Mutating a minibinder against methenyltetrahydrofolate cyclohydrolase

The target is methenyltetrahydrofolate cyclohydrolase from Clostridium ljungdahlii.

Target sequence: MCKKDFLNFMEKDTDAFLSLMKAYKMPKKTEEEIKVRKEAIKKGNENAQNIPFEVAKSAYKLYSYIAIAVNYGNKNAISDAGVAASLTETAIEGALLNVKINIQGIKDEVYKKKMTDECSKLLKKSTDKKKEIMEIIEVKLK

Starting binder sequence: SRRRERLTRAVKEALEKAGMDPERAQRIGERFAEKFGDYLSPAQAAIIAALFYVFYRLFKRLEESQ

Predicted complex (target, then binder):
């Protein structure tokens, strides 16, 4: 995997967020299109309150690239992979704290419960992935 | 915004230090900050910049080991 692949990865993950904002700007020409636009704006506004959650989800994808580095890298790359795993978990945890802060003001208790559960699930997945990577690193440094 | 500009610069500088050409580093910083910059504290922005640095350096070292 090369510098061009890394740049393309970052651009692709960054652009995934733009599709949410595009729904907010959809044209309104017919009753069907107006209804779709209103629903997309409502969903986009809920997701705008969850933009820190999208940060966490984007960062979570980075673990797969760290796993490649750990499995196929030499010893010079191993410490950087360990630092990357720790930074990734930190970014996810910080973003998920922002989600929890943001949903405190939301009155929709069903939505708050769902988002709280989604944060817990993602945090556990992140912690488990980071642990897996660090275990592989430990074996390789033996 | 001022947060967006600071995040753009932080990401750009991190990627340049890791060896990325300035034009690409600026583009990545701008796109990331446009999407997420207003939703990150300064401390979180610093973590993100460090993340960009480490990932680009990591993949650069993988390429060298081939």
């Amino acid at each position: 995997m090369c510098k061009k692949d890394f740049l393309n990865f970052m651009e692709k993950d960054t652009d995934a967020f733009l599709s949410l904002m595009k729904a907010y700007k959809m044209p309104k020409k017919t009753e069907e299109e107006i209804k779709v636009r209103k629903e997309a704006i409502k969903k986009g506004n809920e997701n705008a309150q969850n933009i820190p959650f999208e940060v966490a989800k984007s960062a979570y994808k980075l673990y797969s690239y760290i796993a490649i580095a750990v499995n196929y890298g030499n010893k010079n790359a191993i410490s950087d992979a360990g630092v990357a795993a720790s930074l990734t978990e930190t970014a996810i945890e910080g973003a998920l704290l922002n989600v929890k802060i943001n949903i405190q003001g939301i009155k929709d208790e069903v939505y708050k419960k769902k988002m709280t559960d989604e944060c817990s699930k993602l945090l556990k997945k992140s912690t488990d992935k980071k642990k897996e990577i660090m275990e592989i690193i430990e074996v390789k440094l033996k | 915004s001022r947060r967006r500009e600071r995040l753009t610069r932080a990401v750009k500088e991190a990627l340049e230090k890791a060896g990325m050409d300035p034009e690409r580093a600026q583009r990545i910083g701008e796109r990331f900050a446009e999407k997420f910059g207003d939703y990150l504290s300064p401390a979180q922005a610093a973590i993100i910049a460090a993340l960009f640095y480490v990932f680009y350096r990591l993949f650069k070292r993988l390429e060298e080991s081939q």

All structures and binding outcomes here are computed predictions, not measurements.

1. The Y56D/F59I variant, set against the starting binder, is predicted to bind far more weakly. In the binder's third helix, Y56 grazes target F6, while F59 packs against target F6 and Y65. The variant has no reliable pose, so either the new charge or the lost rings could be responsible. The starting binder remains the working design, which changes only when a round improves on it.

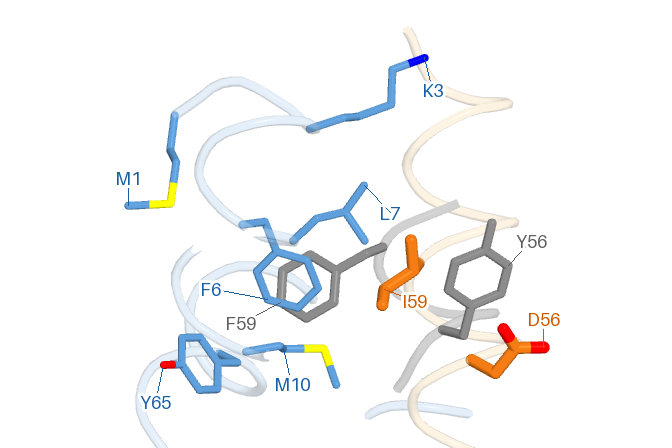
Y56D and F59I near target F6 and Y65, with old side chains gray, new ones orange and target residues blue. Here and below, any dashes link polar atoms that lie close in one sampled model; the description keeps to bonds found in a majority of the models.

2. In the V54A/F55L variant, the modelled hold on the target is about unchanged. Both third-helix side chains shrink: position 54 keeps target A84 but loses V83 and L87, and position 55 keeps target L62 and I66 but loses A84. The binder shifts, and its L58, R61 and L62 gain contacts that may compensate. Neither mutation is kept.

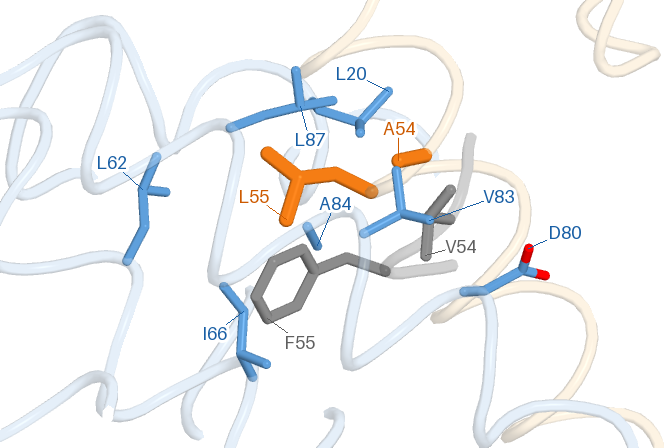
V54A and F55L with target L62, I66, V83, A84 and L87.

3. Q44R and Y56R modify the third helix, and predicted affinity falls sharply. Binder Q44 normally hydrogen-bonds to target N98 and the backbone of G94, an arrangement the longer, charged arginine may not reproduce. With no dependable pose and Y56 also replaced, the cause stays open.

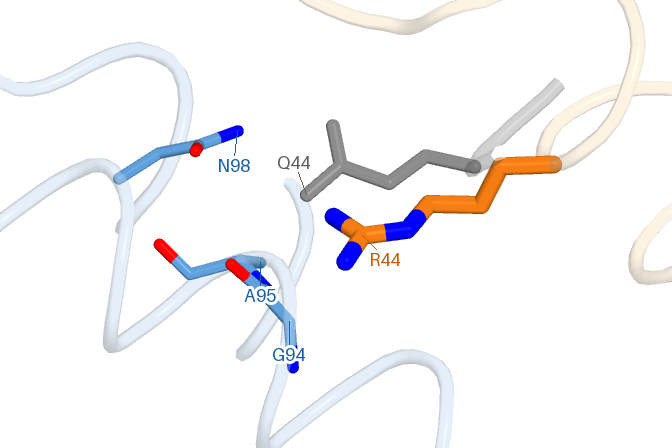
Q44R, overlaid on the earlier pose, with target G94, A95 and N98.

4. R27A with L58Y is expected to make the binder much less potent. R27, in the second helix, forms a salt bridge with target E11 that alanine cannot make. Binder L58 nestles among target A69, A77, D80 and A81, where a tyrosine is plausibly too bulky. No convincing complex emerges to distinguish these explanations.

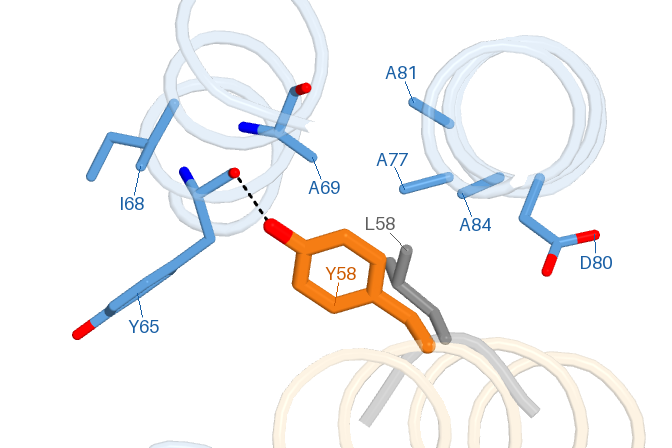
L58Y with target A69, A77, D80 and A81.

5. Predicted affinity for the E63P variant goes down steeply. Near the end of the third helix, E63 only brushes target M1, C2 and K3, and proline brushes C2 and Y72. However, the pose moves and binder V54 loses target V83 and L87. Proline lacks the backbone hydrogen that helices use for bonding, so a distorted helix is a likely cause.

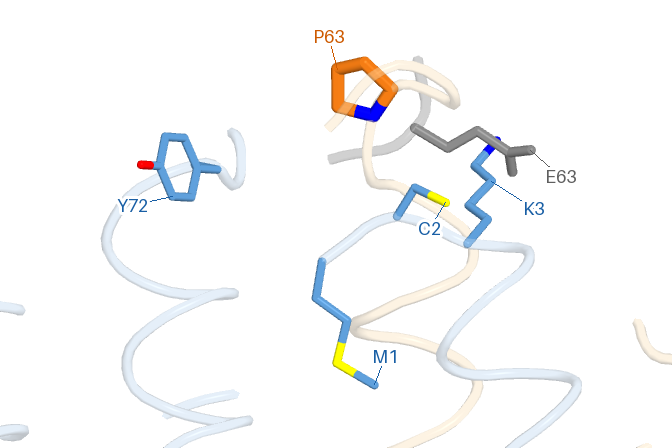
E63P with target M1, C2, K3 and Y72.

6. The R24M/F59R variant is a much weaker predicted binder than the working design. R24, in the second helix, makes only glancing contact with target L7. Arginine at 59 would bring a charge to the aromatic target residues F6 and Y65, which may be costly, but the variant cannot be placed with confidence and neither mutation is isolated.

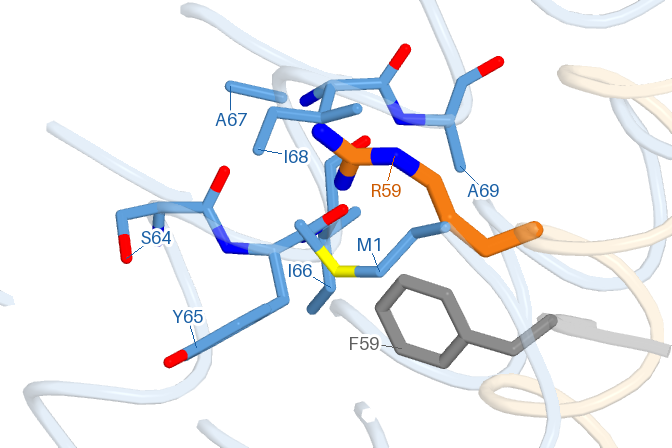
F59R, overlaid on the earlier pose, with target Y65, I66 and A69.

7. With L40K and R61L, the computed hold on the target is far weaker. L40, in the loop before the third helix, has no lasting target contact. Binder R61 forms a salt bridge with target D80 and a hydrogen bond to the backbone of N76. Leucine's side chain can do neither, a plausible explanation, although no trustworthy pose results and the lysine may contribute.

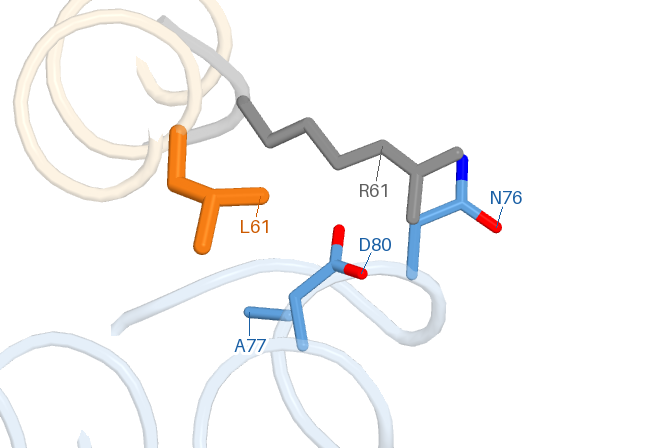
R61L with target N76, A77 and D80.

8. The binder is modified by L40F alone, and its predicted affinity rises. The phenylalanine packs on target V55, where leucine made no steady contact, and neighboring binder Y39 gains target P52. The larger ring appears to extend the loop's reach across this hydrophobic patch. L40F joins the working design.

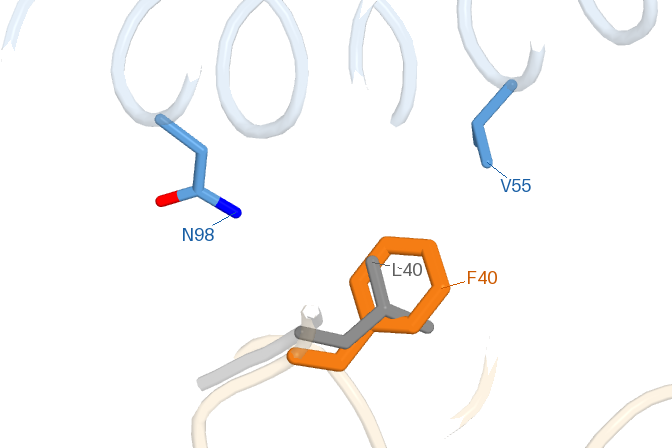
L40F with target V55 and N98, the old binder overlaid on the new pose.

9. L51Y and R57I are expected to leave the binder far less potent. Both lie in the third helix, where L51 is surrounded by target F17, L62, L87 and T88, and R57 pairs with target D80. Tyrosine could crowd the first site, while isoleucine removes the salt bridge. The prediction settles on no pose, leaving both possibilities open.

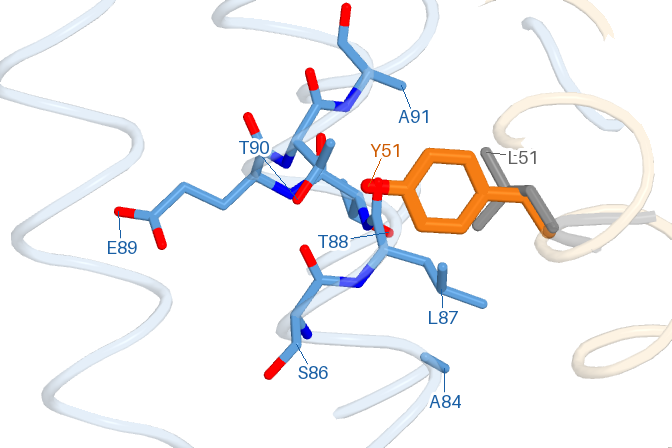
L51Y, overlaid on the earlier pose, with target A84, L87, T88 and A91.

10. Predicted affinity for the Y39W/F59A variant stays about the same. In the loop, tryptophan keeps tyrosine's packing on target I51 and P52 and the backbone hydrogen bond to N98, adding A48, Q49 and N102. Alanine at 59 retains target F6 but loses M10 as the pose shifts. Gain and loss may cancel, or both may be minor; either way, a ring at 59 is dispensable here. The working design stands.

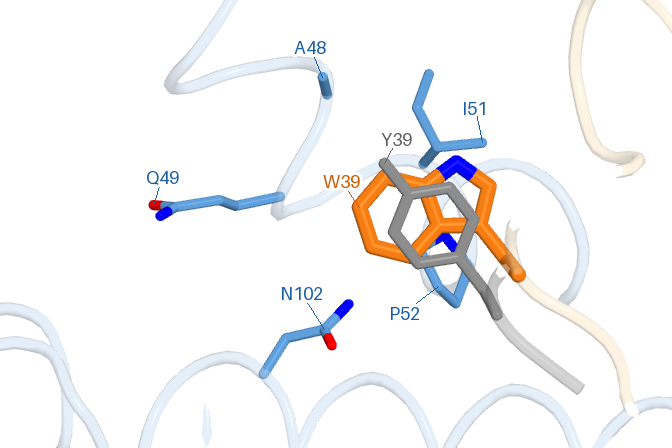
Y39W with target A48, Q49, I51, P52 and N102.

11. Set against the working design, the F36W/F59W variant binds more weakly in the model. Position 36, in the second helix, keeps target I51 and V55 and adds E54. Position 59 keeps target F6 and trades M10 for K3 and Y65. Meanwhile, binder L62 loses target F6, and binder Q66 loses target K3. The bulkier rings may push the binder out of position, so extra contact need not help.

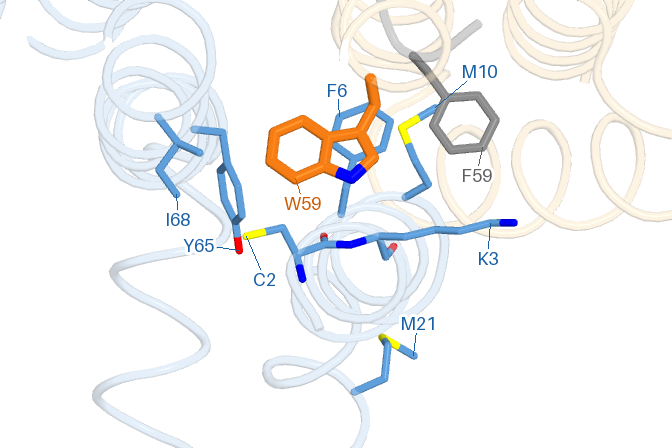
F59W with target K3, F6, M10 and Y65.

12. In the Y39F/R57L variant, the predicted hold is much weaker. Phenylalanine preserves the loop's contacts with target I51, P52 and N98, whereas leucine at 57 merely skims target D80. The pose also shifts, separating binder F59 from target M10. The missing salt bridge is the likelier cause, consistent with round 9, though R57 is never mutated alone.

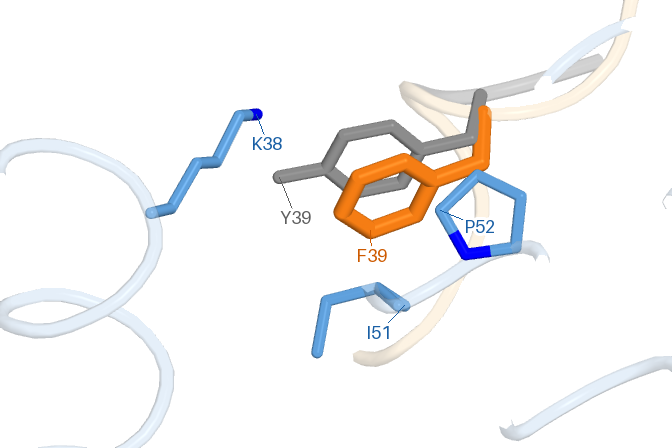
Y39F with target K38, I51 and P52, the old binder overlaid on the new pose.

13. R4E and I48V alter the binder, and its computed affinity falls. Position 4, in the first helix, stays clear of the target with either charge. In the third helix, I48 packs on target F17, a contact the shorter valine loses. The binder shifts, gaining one contact through E63 but losing others through F59 and L62. Shortening I48 may be responsible, but an indirect effect of the charge reversal remains possible.

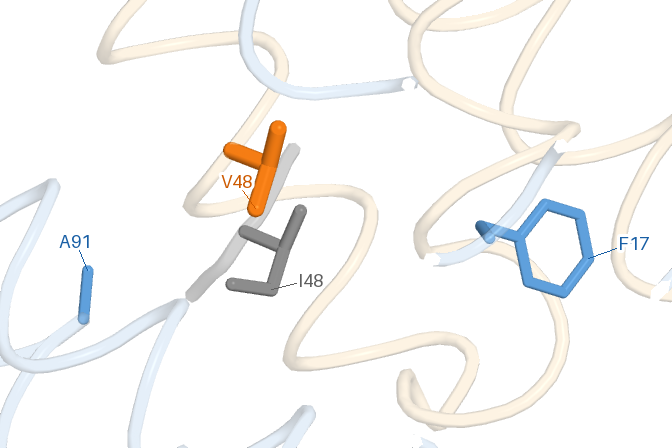
I48V with target F17 and A91.

14. F52I is predicted to render the binder much less potent. In this third-helix position, isoleucine packs on target F17, which phenylalanine only grazes, so the local contact does not explain the result. Elsewhere, binder F40, I47 and Q66 lose target V55, A91 and K3, respectively. The ring may help maintain the binder's shape or seating.

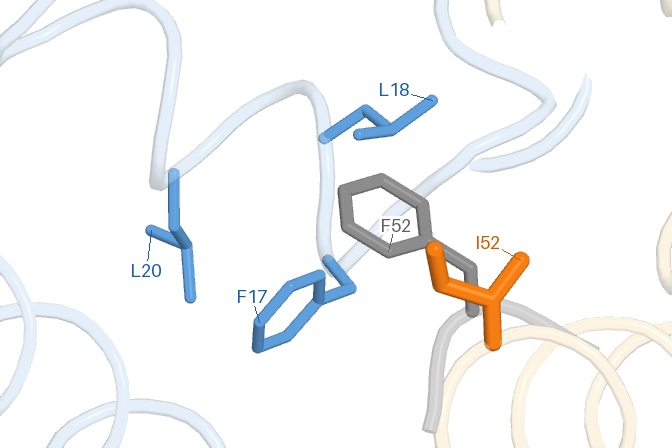
F52I with target F17, L18 and L20.

15. Predicted affinity for the I47M variant goes down. Early in the third helix, I47 rests on target L87, T90 and A91, and methionine keeps only the last two. The pose shifts, and binder Q44 loses its hydrogen bond to the backbone of target G94. Branched isoleucine seems to fit this surface better than a long, flexible chain.

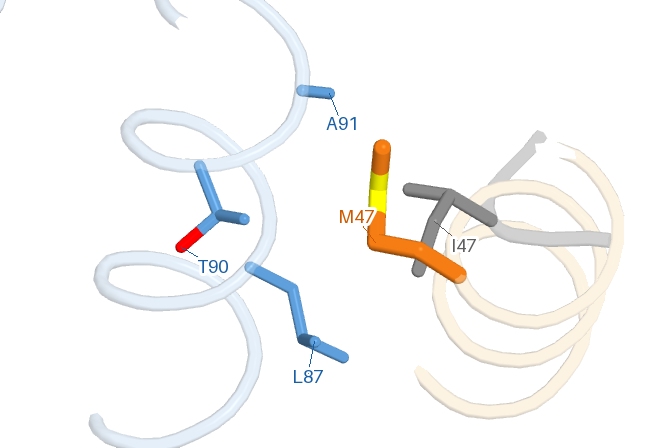
I47M with target L87, T90 and A91.

16. The F36Y/F55M variant is a stronger predicted binder than the working design. Tyrosine at 36 keeps target I51 and V55. Methionine at 55 keeps target L62 and I66 and exchanges A84 for F6. In the shifted pose, binder F40 gains target A95 and binder L62 gains target Y72, while binder F59 and L62 leave target F6 and F59 also loses M10. Methionine's flexibility may allow better seating, but credit cannot be divided. Both mutations are carried forward.

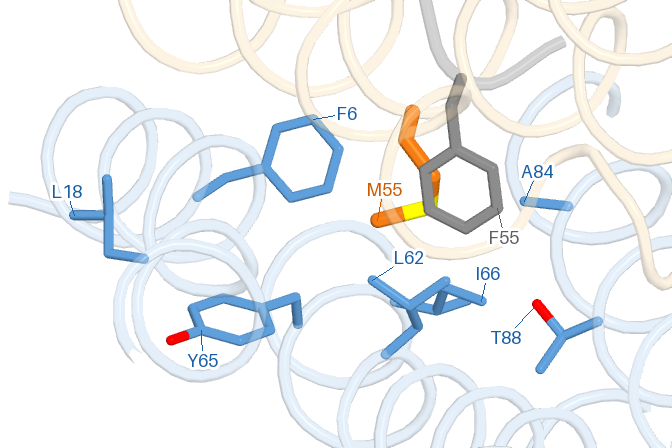
F55M with target F6, L62, I66 and A84.

17. With E34D and L58N, the modelled hold on the target is far weaker. E34, in the second helix, has no persistent target contact. Asparagine at 58 would place a polar amide in the alanine-rich site formed by target A69, A77, D80 and A81. That seems the likelier problem, although no credible pose is available to check it. Both mutations are dropped.

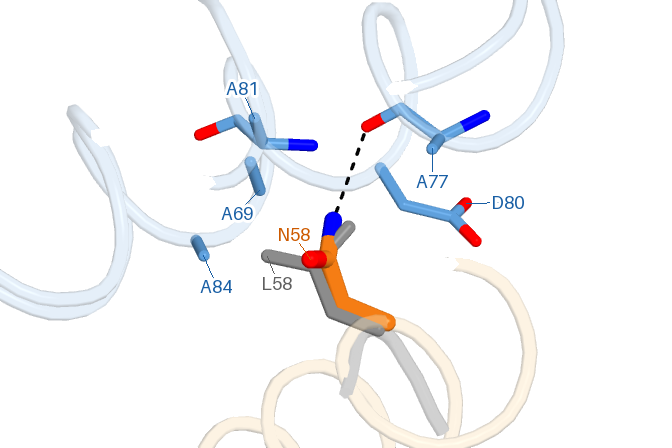
L58N with target A69, A77, D80 and A81.

The best design comes from round 16. It carries F36Y, L40F and F55M and is predicted to bind far better than the starting binder, with a confidently modelled interface.

Final binder sequence: SRRRERLTRAVKEALEKAGMDPERAQRIGERFAEKYGDYFSPAQAAIIAALFYVMYRLFKRLEESQ

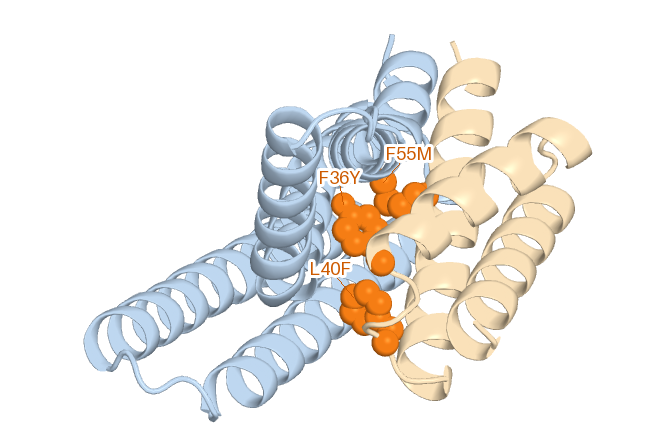
The final complex, with the target pale blue, the binder pale orange and the mutated side chains as orange spheres.

Against this target, the predictions favor a closely fitted hydrophobic face on the binder's third helix. That means branched I47 on target L87, T90 and A91; leucine at 51 on target L62, L87 and T88; flexible M55 on target F6, L62 and I66; and leucine at 58 among the target's alanines. They also favor keeping I48 and F52, while position 59 tolerates alanine, at least alongside Y39W. Aromatic side chains at binder positions 36, 39 and 40 cover the target patch around I51, P52 and V55, with phenylalanine at 40 the only gain isolated by a single mutation.

The favored polar anchors are binder R57 and R61 against target D80, and binder Q44 against target G94 and N98, though the evidence comes from paired mutations. The predictions argue against proline at 63, isoleucine at 52 and methionine at 47. More tentatively, they discourage removing either arginine, introducing bulky or polar side chains at 51 or 58, and placing tryptophans at both 36 and 59.